The target was an anti-sigma factor antagonist from Pelagibacter, possibly a single domain of the full protein.

Target sequence: MSYPEKTENDVLIITANGEIDLENSGGLREQIASALDANTAVSIIMSDVAYIDSSGVAALIESKQRAGEGGKEFKIIKPSEAVLSVIKLAKLDSFFDIEN

Starting nanobody (VHH), numbered sequentially along the chain shown: QVQLVETGGGLVQAGGSLRLSCVASGGTSNINDVGWFRQAPGKERDFVAGIEFYFDSTYYQDSVKGRFTISRDNAKNTVYLQMNSLKPEDTAVYYCKAPYRPSPGSLRQNAVWGRGTLVTVSS

Predicted structure:
Amino acid sequence: MSYPEKTENDVLIITANGEIDLENSGGLREQIASALDANTAVSIIMSDVAYIDSSGVAALIESKQRAGEGGKEFKIIKPSEAVLSVIKLAKLDSFFDIEN
Amino acid sequence: QVQLVETGGGLVQAGGSLRLSCVASGGTSNINDVGWFRQAPGKERDFVAGIEFYFDSTYYQDSVKGRFTISRDNAKNTVYLQMNSLKPEDTAVYYCKAPYRPSPGSLRQNAVWGRGTLVTVSS
């Protein structure tokens, strides 16, 4: 199962929700990778993400790194307080492109 | 507003070297990534090299690996592209790029591009 996608102003936007953990972080990583293969800019809206663990954070790190390898852009949009808390605790808030 | 200015282009013989500079001004604390791109006549812009500032990770297109080195000087808000062992195929206008958001809360993400600097490699 993949999250909804929409293209807006040449950016492919993925809208994530629910819990992102070991059960689905691999699918998310693959969805973002496919989006980055076909687009120069990908954003993920995370306002409805209630929970994320270390496997979900690893998927986001890998996605940003994959974007960098292709000279592409990867952005996190409106992370929920749960997501933002985890990113800040891991001290990754300057690594990711985050739009609140 | 962030502005990017490239310098260091010119005419060089094959096998030679050039160092390009990308100097950033205005709002530079919002820049965490810089990429170099190039556009040969009649071609689309192609990625050349990139650097992200958090881990200092560097990225290179396969055709330039081992010949080009991207680096930065944070004190001067400058990213460099050292180009060694230049080939006629490297002839292009070289651009630097950084991500930019035009307003708080925008879903729209724009790139900031420099005006470019011409590199010509003669055989």
């Amino acid at each position: 199962m993949s999250y909804p996608e929409k293209t807006e102003n040449d950016v492919l936007i993925i809208t994530a929700n629910g819990e992102i953990d070991l059960e689905n972080s691999g699918g998310l990583r693959e969805q973002i990778a496919s989006a980055l293969d076909a687009n120069t800019a990908v954003s993920i809206i995370m306002s409805d993400v209630a929970y994320i663990d270390s496997s979900g954070v690893a998927a986001l790190i890998e996605s940003k790194q994959r974007a960098g390898e292709g000279g592409k852009e990867f952005k996190i949009i409106k992370p929920s307080e749960a997501v933002l808390s985890v990113i800040k605790l891991a001290k990754l808030d300057s690594f990711f492109d985050i739009e609140n | 507003q962030v502005q990017l200015v490239e310098t260091g282009g010119g005419l060089v013989q094959a096998g030679g070297s050039l160092r390009l500079s990308c100097v950033a001004s205005g709002g530079t604390s919002n820049i965490n990534d810089v990429g170099w791109f190039r556009q040969a006549p009649g071609k689309e812009r192609d990625f050349v090299a990139g650097i992200e500032f958090y881990f200092d990770s560097t990225y290179y297109q396969d055709s330039v690996k081992g010949r080009f080195t991207i680096s930065r000087d944070n004190a001067k808000n400058t990213v460099y592209l050292q180009m060694n062992s230049l080939k006629p195929e490297d002839t292009a206008v070289y651009y630097c790029k950084a991500p930019y958001r035009p307003s708080p809360g925008s879903l729209r993400q724009n790139a900031v591009w420099g005006r470019g600097t011409l590199v010509t490699v003669s055989s």

All structures and binding outcomes below are computational predictions; none was measured in an assay.

### Tyr59→Arg + Pro99→Tyr

The first mutant changed two binder loops. Tyr59, in CDR2, packed against target residues Gly68 and Glu69, whereas Pro99, in CDR3, made only marginal contact with target Asp97. The computed outcome for Tyr59→Arg + Pro99→Tyr was strongly negative for binding relative to the parent, which was retained. No reliable pose was obtained, so the new contacts are unknown. Replacing an aromatic side chain with a charged one may have cost the packing at position 59, but the two mutations were not separated.

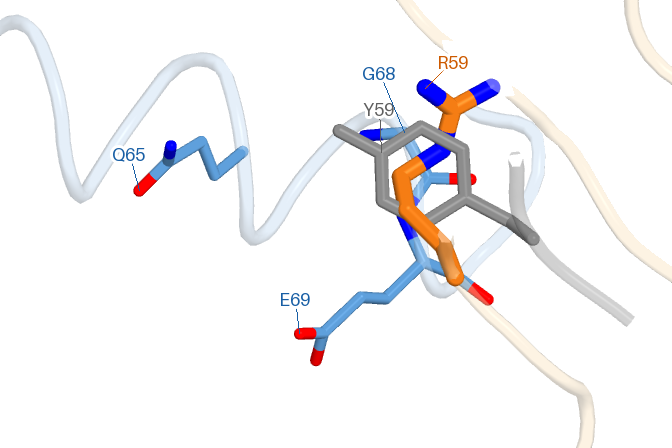
Close-up of the Tyr59→Arg mutation with target residues Gln65, Gly68 and Glu69; the old side chain is gray, the new one orange and the target blue. Throughout, dashed lines are the polar contacts of just the one model drawn; only those that persist from model to model count as bonds in the text.

### Tyr59→Gly

This mutant altered position 59 alone, again starting from the original nanobody, in which Tyr59 lay against target Gly68 and Glu69. Regarding the target, the Tyr59→Gly variant was predicted to be a worse binder than the parent, which was kept. The model did not place the mutant with confidence. Glycine has no side chain, so loss of the tyrosine packing is the likely reason.

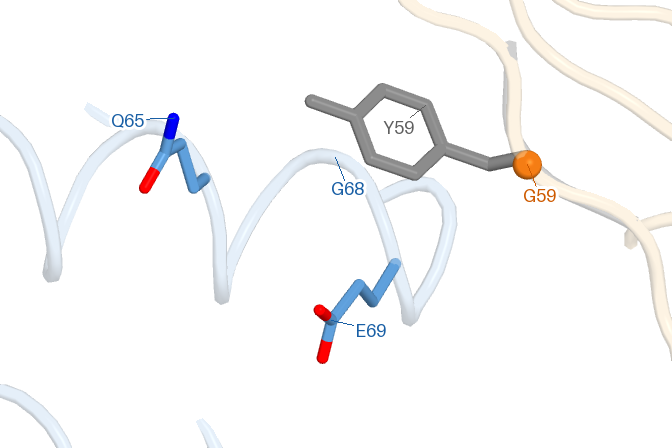
Close-up of Tyr59→Gly, laid onto the pose of the earlier design, with target residues Gln65, Gly68 and Glu69.

### Lys97→Gln + Arg101→Lys

Both mutations fell in CDR3, at residues paired with acidic groups on the target. Lys97 formed a salt bridge with target Glu73; Arg101 formed one with target Asp97 and also packed against target Glu99. The interface after Lys97→Gln + Arg101→Lys was predicted to be much less stable than before, and the parent stood. The new contacts could not be assigned. Glutamine is neutral and cannot maintain a salt bridge with Glu73, whereas lysine preserves the charge at 101. Position 97 is therefore the likelier source of the loss, though the pair was not tested separately.

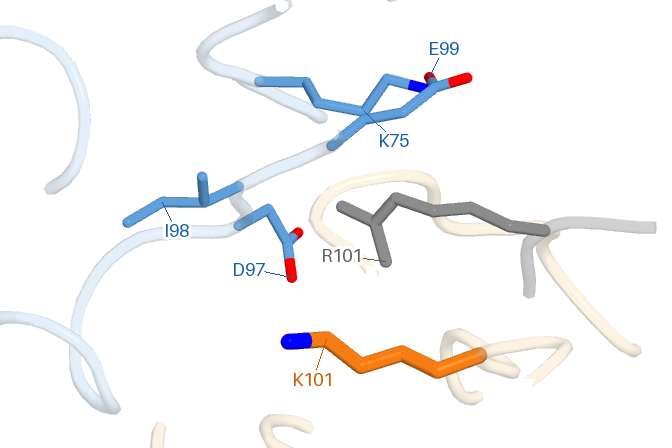
Close-up of Arg101→Lys, laid onto the pose of the earlier design, with target residues Lys75, Asp97, Ile98 and Glu99.

### Pro99→Leu + Gln109→Ala

Two further CDR3 positions were mutated. Pro99 barely reached target Asp97, and Gln109 packed against target Lys75. When Pro99→Leu + Gln109→Ala was introduced into the parent, predicted binding to the target improved, and this mutant became the new parent. The modelled pose shifted. Leu99 had no steady target contact, while Ala109 packed on target Asp97 and hydrogen-bonded to it through its own backbone. Elsewhere, Arg101 now packed on target Ser94 and hydrogen-bonded to the backbone of target Phe96, and the backbones of Leu107 and target Ile98 became hydrogen-bonded. The gain may reflect this rearrangement, but neither mutation can be credited individually.

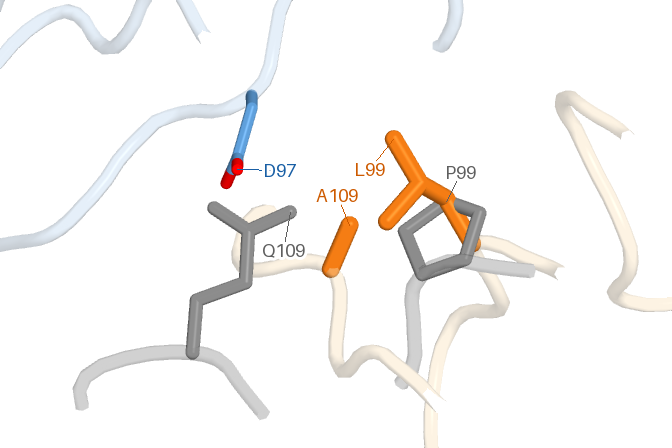
Close-up of Gln109→Ala and Pro99→Leu, with the old binder laid onto the new pose and target residue Asp97 drawn.

### Asp33→Asn + Leu107→Glu

This mutant combined a CDR1 mutation with one in CDR3. In the parent, Asp33 formed a salt bridge with target Lys64, and Leu107 packed on target Ile98 while sharing a backbone-to-backbone hydrogen bond with it. Predicted affinity for Asp33→Asn + Leu107→Glu was greatly diminished versus the parent, which was carried forward unchanged. No trustworthy pose was available. Asparagine removed the charge that paired with Lys64, and glutamate placed a charge where a hydrophobic side chain had met isoleucine. Either change could plausibly have been harmful; their shares are unresolved.

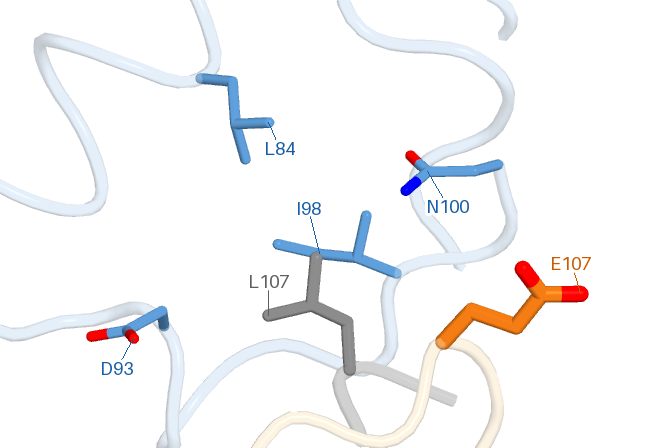
Close-up of Leu107→Glu, laid onto the pose of the earlier design, with target residues Leu84, Asp93, Ile98 and Asn100.

### Ala109→Tyr

Position 109 in CDR3 was revisited by itself. Ala109 packed on target Asp97 and donated or accepted one hydrogen bond there through its backbone. The computed outcome for Ala109→Tyr was strongly positive for binding compared with the parent, and the mutant replaced it. Tyr109 kept the backbone hydrogen bond, packed on both Lys64 and Asp97 of the target, and used its side chain to hydrogen-bond to the backbone of target Phe95. In addition, the side chain of Asn32 hydrogen-bonded to the backbone of target Ser94, on which Tyr54 now packed. The larger side chain, able to make both packing and polar contacts, probably accounts for the gain.

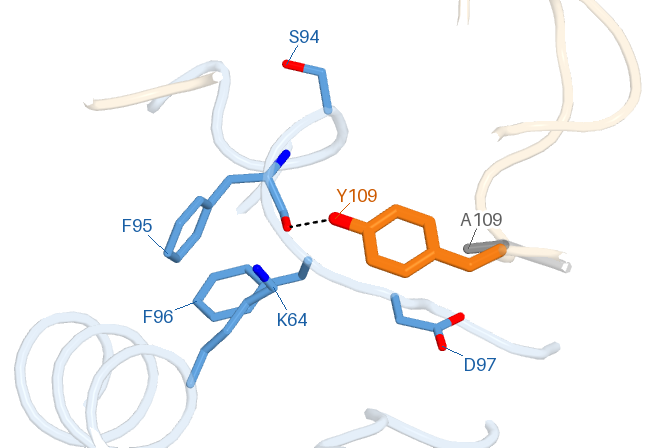
Close-up of Ala109→Tyr with target residues Lys64, Ser94, Phe95, Phe96 and Asp97.

### Phe55→Thr + Tyr59→Asn

Two aromatic residues of CDR2 were replaced by smaller polar ones. Phe55 had packed on target Phe95, and Tyr59 on target Gly68 and Glu69. Regarding the target, Phe55→Thr + Tyr59→Asn was predicted to be a far worse binder than the parent, which was retained. The nanobody was modelled in a different pose: Thr55 lay only at the edge of target Ser85 and Leu89, while Asn59 packed on target Glu19 and Tyr51 and hydrogen-bonded to target Asp21. Loss of aromatic packing may have weakened the original binding mode, although the contribution of each mutation is unknown.

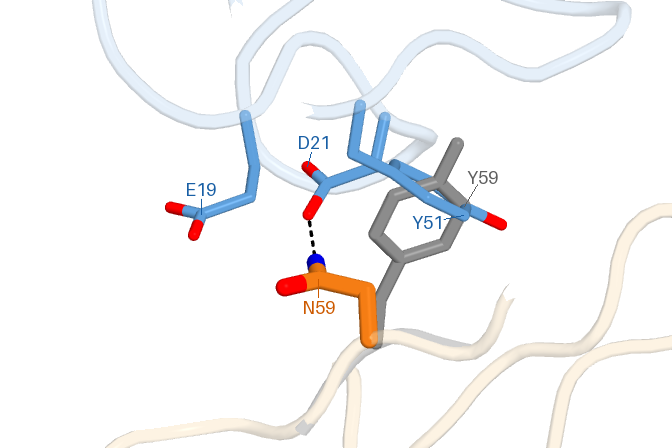
Close-up of Tyr59→Asn, with the old binder laid onto the new pose and target residues Glu19, Asp21 and Tyr51 drawn.

### Leu107→Trp

Here Leu107 in CDR3 was changed alone. It packed on target Ile98 and was hydrogen-bonded to it backbone to backbone. The interface after Leu107→Trp was predicted to be less stable, and the parent was kept. Trp107 preserved the backbone hydrogen bond and packed on more of the target, namely Leu84, Lys88, Asp93 and Ile98. Tyr54, however, no longer packed on target Ser94. The added contacts do not explain the poorer outcome; the bulk of tryptophan may have carried a cost that they do not show.

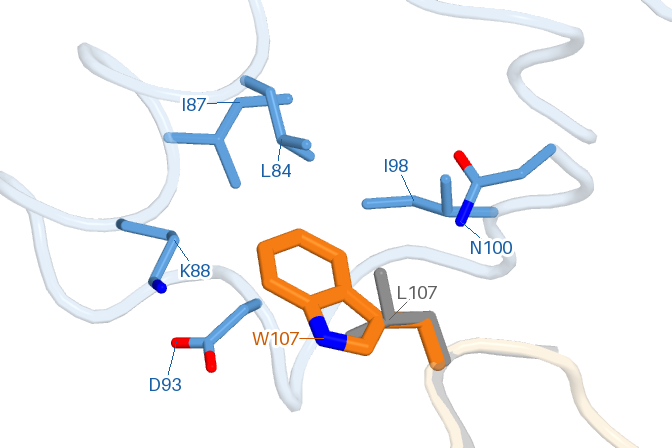
Close-up of Leu107→Trp with target residues Leu84, Ile87, Lys88, Asp93, Ile98 and Asn100.

### Tyr59→Lys

Tyr59 still packed on target Gly68 and Glu69 in the current parent, and this mutant replaced it with a positively charged residue. When Tyr59→Lys was introduced, predicted binding to the target declined sharply, so the parent remained in place. The mutant's contacts could not be modelled dependably. Lysine is flexible and lacks an aromatic ring; the nearby acidic Glu69 was evidently not enough, in the prediction, to compensate for the lost tyrosine.

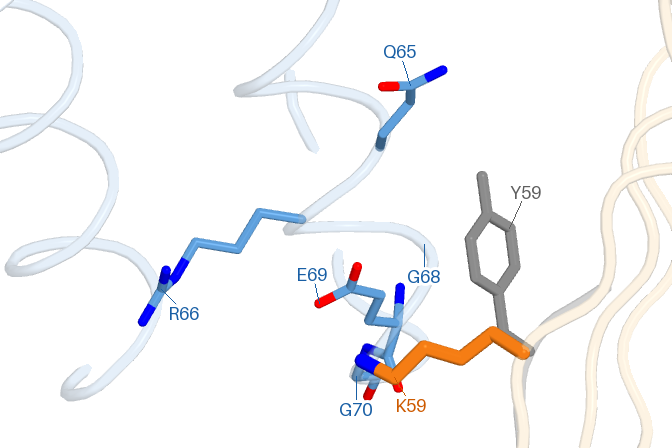
Close-up of Tyr59→Lys, laid onto the pose of the earlier design, with target residues Gln65, Arg66, Gly68, Glu69 and Gly70.

### Asp33→Pro + Leu107→His

Positions 33 and 107 were again mutated together. Asp33 held its salt bridge to target Lys64, and Leu107 its packing and backbone hydrogen bond with target Ile98. Predicted affinity for Asp33→Pro + Leu107→His fell far below that of the parent, which was not replaced. The resulting pose was too uncertain to interpret. Proline cannot supply the negative charge facing Lys64, and histidine is more polar than leucine beside Ile98. The effects remain inseparable.

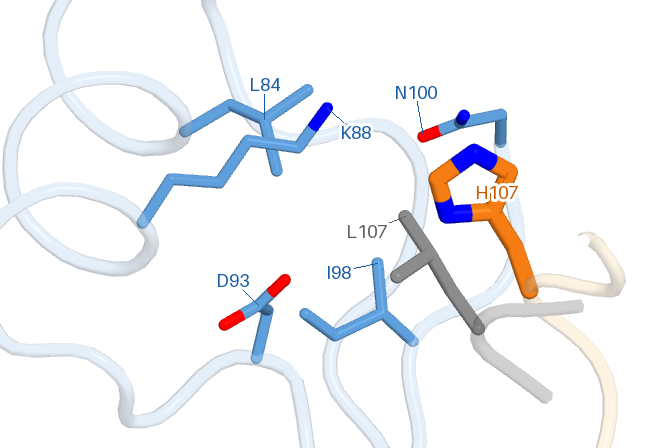
Close-up of Leu107→His, laid onto the pose of the earlier design, with target residues Leu84, Lys88, Asp93, Ile98 and Asn100.

### Tyr54→Phe + Tyr59→Leu

This mutant modified two CDR2 tyrosines. Tyr54 packed on target Leu92, Ser94 and Phe95, and its side chain hydrogen-bonded to the backbone of target Lys91. Tyr59 packed on target Gly68 and Glu69. The computed outcome for Tyr54→Phe + Tyr59→Leu was strongly negative for binding versus the parent, which was kept. No dependable contacts emerged. Phenylalanine lacks the hydroxyl needed for the side-chain hydrogen bond, and leucine lacks an aromatic ring, but this mutant alone could not apportion the loss.

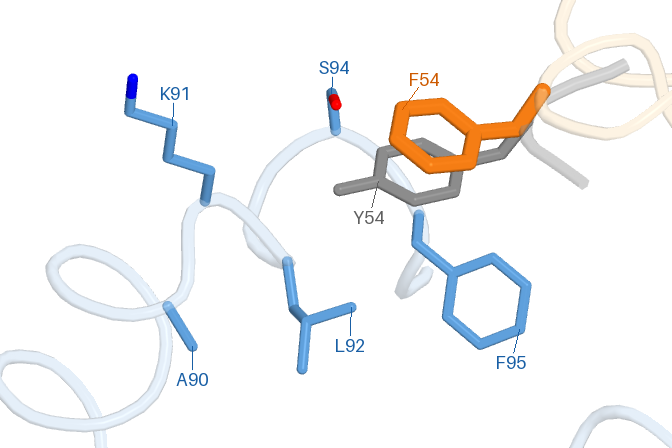
Close-up of Tyr54→Phe, laid onto the pose of the earlier design, with target residues Ala90, Lys91, Leu92, Ser94 and Phe95.

### Asp33→Ala + Phe55→Arg

One mutation lay in CDR1 and the other in CDR2. Asp33 was salt-bridged to target Lys64, and Phe55 packed on target Phe95. Regarding the target, Asp33→Ala + Phe55→Arg was predicted to be a much worse binder than the parent, which was carried forward. The mutant could not be docked convincingly in the model. Alanine removed the charge opposite Lys64, while arginine exchanged an aromatic, hydrophobic group for a charged one. Both changes are plausible causes, and neither was isolated.

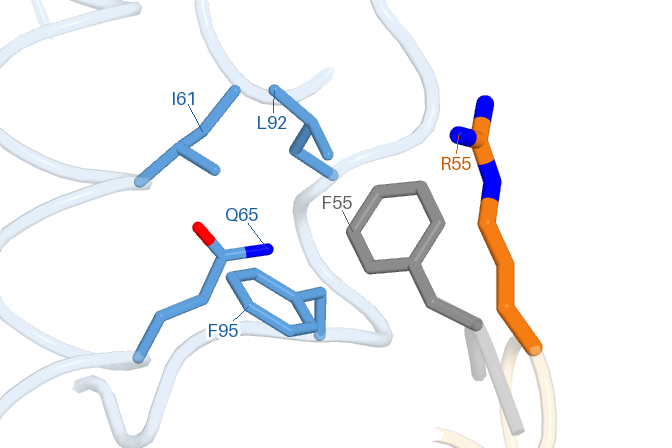
Close-up of Phe55→Arg, laid onto the pose of the earlier design, with target residues Ile61, Gln65, Leu92 and Phe95.

### Arg101→His

Arg101, in CDR3, packed on target Ser94, and its side chain hydrogen-bonded to the backbones of target Asp93, Ser94 and Phe96. The interface after Arg101→His was predicted to be about as stable as before, and the parent was retained. His101 still packed on Ser94 but made none of the three hydrogen bonds, and Tyr54 lost its packing on Ser94. The near-unchanged outcome suggests that these hydrogen bonds contributed less than their number might imply.

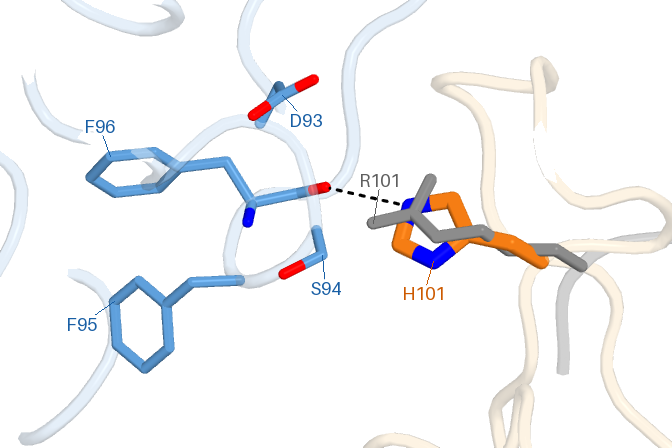
Close-up of Arg101→His with target residues Asp93, Ser94, Phe95 and Phe96.

### Leu99→Glu + Tyr109→Ala

Leu99 had no steady contact with the target. Tyr109 packed on target Lys64 and Asp97, with a side-chain hydrogen bond to the backbone of Phe95 and a backbone hydrogen bond to Asp97. When Leu99→Glu + Tyr109→Ala was introduced into the parent, predicted binding declined severely, and the parent stood. Glu99 also lacked a steady contact, and Ala109 retained only the backbone hydrogen bond. Contacts from Glu52 to target Phe95 and Tyr54 to target Ser94 disappeared, as did the salt bridge between Lys97 and target Glu73. The earlier Ala109→Tyr mutant had isolated the reverse change, so losing the tyrosine side chain probably explains much of the decline; any effect of Glu99 is unknown.

### Arg101→Gly + Tyr109→Phe

Two contacting CDR3 residues were mutated at once. Arg101 packed on target Ser94 and hydrogen-bonded to the backbones of Asp93, Ser94 and Phe96; Tyr109 contacted Lys64, Phe95 and Asp97 as before. Predicted affinity for Arg101→Gly + Tyr109→Phe was greatly diminished versus the parent, which stayed in place. The model gave no secure account of the new interface. Glycine had no side chain with which to keep the Ser94 packing that His101 had retained, a possible reason for the loss. The role of Phe109 was not resolved.

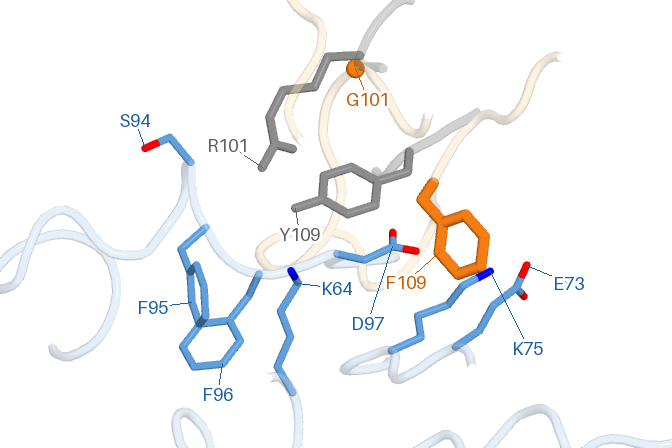
Close-up of Tyr109→Phe and Arg101→Gly, laid onto the pose of the earlier design, with target residues Lys64, Glu73, Lys75, Ser94, Phe95, Phe96 and Asp97.

### Glu52→Asp + Tyr59→Trp

This CDR2 mutant shortened an acidic side chain and enlarged an aromatic one. Glu52 packed on target Phe95, and Tyr59 on target Gly68 and Glu69. The computed outcome for Glu52→Asp + Tyr59→Trp was strongly negative for binding relative to the parent, which was retained. Asp52 hardly met Phe95, consistent with its shorter side chain. Trp59, by contrast, kept the Gly68 and Glu69 packing, added packing on target Gln65 and hydrogen-bonded to the backbone of Gln65. The contacts do not adequately explain so large a loss, and the mutations were not separated.

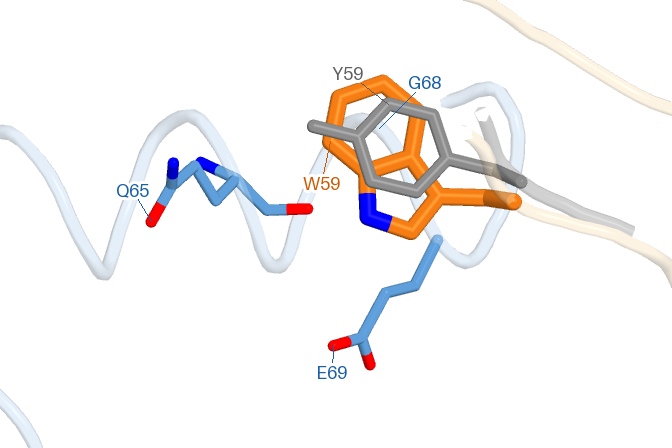
Close-up of Tyr59→Trp with target residues Gln65, Gly68 and Glu69.

### Tyr59→Leu

Leucine at position 59 was now examined without a second mutation, in place of the tyrosine packed on target Gly68 and Glu69. Regarding the target, Tyr59→Leu was predicted to be a far worse binder than the parent, which was kept. Its pose was not resolved reliably. Hydrophobic character alone evidently did not substitute for the tyrosine in the prediction. This mutation could therefore account for much of the loss seen with Tyr54→Phe + Tyr59→Leu, leaving the effect of Phe54 undetermined.

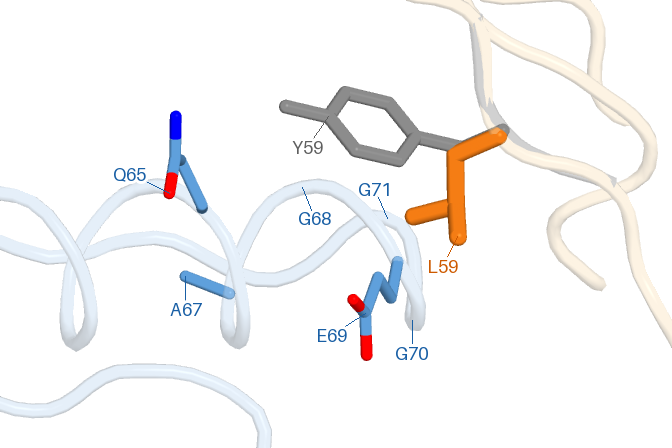
Close-up of Tyr59→Leu, laid onto the pose of the earlier design, with target residues Gln65, Ala67, Gly68, Glu69, Gly70 and Gly71.

### Arg101→Lys + Tyr109→Met

Positions 101 and 109 were mutated together once more. Arg101 packed on target Ser94 and hydrogen-bonded to three target backbones, at Asp93, Ser94 and Phe96. Tyr109 packed on Lys64 and Asp97 and hydrogen-bonded to the backbone of Phe95 and, through its own backbone, to Asp97. The interface after Arg101→Lys + Tyr109→Met was predicted to be more stable, and the mutant became the new parent. Lys101 kept the Ser94 packing and the hydrogen bonds to Asp93 and Phe96. Met109 kept the packing and backbone hydrogen bond at Asp97 but lost the contacts with Lys64 and Phe95. Tyr54 packed on target Lys91 instead of Ser94. With fewer contacts overall, the listed interactions do not explain the improvement.

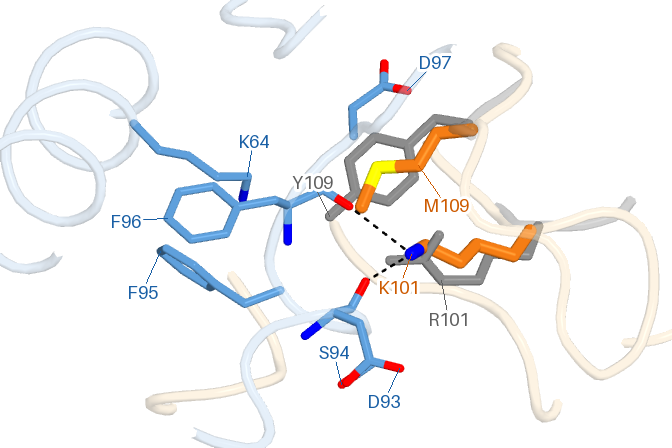
Close-up of Tyr109→Met and Arg101→Lys with target residues Lys64, Asp93, Ser94, Phe95, Phe96 and Asp97.

### Lys101→Arg

This mutant restored arginine at position 101 while keeping Met109. Lys101 packed on target Ser94 and hydrogen-bonded to the backbones of target Asp93 and Phe96. When Lys101→Arg was introduced, predicted binding to the target held roughly steady, and the parent was retained. Arg101 regained the hydrogen bond to the Ser94 backbone, and Tyr54 moved its packing from Lys91 back to Ser94. Both side chains are positively charged and appeared interchangeable here. By inference, most of the preceding gain came from Met109 rather than Lys101.

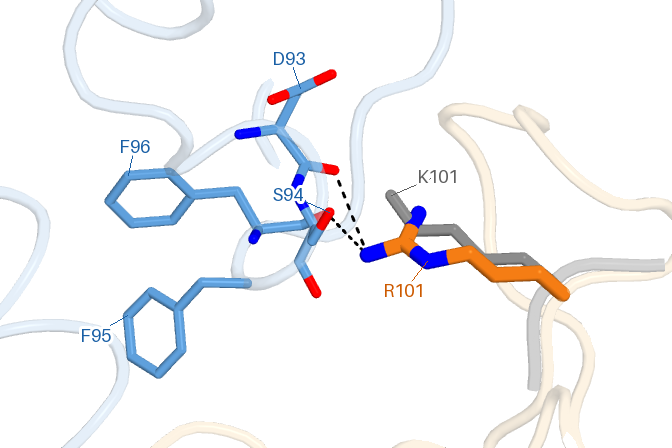
Close-up of Lys101→Arg with target residues Asp93, Ser94, Phe95 and Phe96.

### Best design

The overall best design was the Arg101→Lys + Tyr109→Met mutant, which differed from the starting nanobody by Pro99→Leu, Arg101→Lys and Gln109→Met. It was predicted to bind far better than the start, through a confidently modelled interface.

Best design sequence: QVQLVETGGGLVQAGGSLRLSCVASGGTSNINDVGWFRQAPGKERDFVAGIEFYFDSTYYQDSVKGRFTISRDNAKNTVYLQMNSLKPEDTAVYYCKALYKPSPGSLRMNAVWGRGTLVTVSS

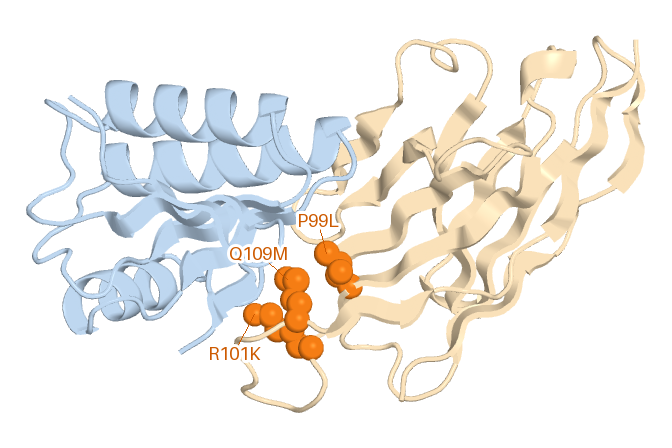
The whole final complex, with the target in pale blue, the binder in pale orange and the side chains that differ from the start as orange spheres.

### What the target favors in a binder

The predictions favored an aromatic anchor at binder position 59, against target Gly68 and Glu69. Tyrosine was never bettered there: glycine, lysine and leucine each lost binding when tested alone. Tryptophan was tried only alongside Glu52→Asp, so its own effect remains open.

Position 109, beside target Asp97, was the most productive site. Tyrosine was far better than alanine, and methionine appeared better still, which favors a sizeable side chain but not necessarily a hydroxyl. Phenylalanine failed only in combination with Arg101→Gly and cannot be excluded. Position 101 was tolerant: arginine, lysine and histidine performed similarly in the later parents, and all packed on target Ser94. Glycine there is best avoided, with the caution that it was tested only in a pair.

At position 107, leucine suited the hydrophobic surface of target Leu84 and Ile98. Tryptophan was worse by itself, and glutamate and histidine appeared only in strongly weakened pairs. An acidic residue at 33, facing target Lys64, and a basic one at 97, facing target Glu73, are sensible to keep. Every mutant lacking either charge did much worse, but always with a second mutation present. The same doubt applies to keeping Phe55 and Glu52 against target Phe95, and Tyr54 near Lys91 and Leu92. Position 99 made little contact, and its preference was never isolated.

Overall, the predictions favor preserving the aromatic CDR2 surface and the matched charges, and refining CDR3 around target Asp97. They also caution against judging a mutation by its number of contacts: Trp107 gained contacts and was predicted to bind worse, whereas the mutant carrying Met109 lost some and was predicted to bind better.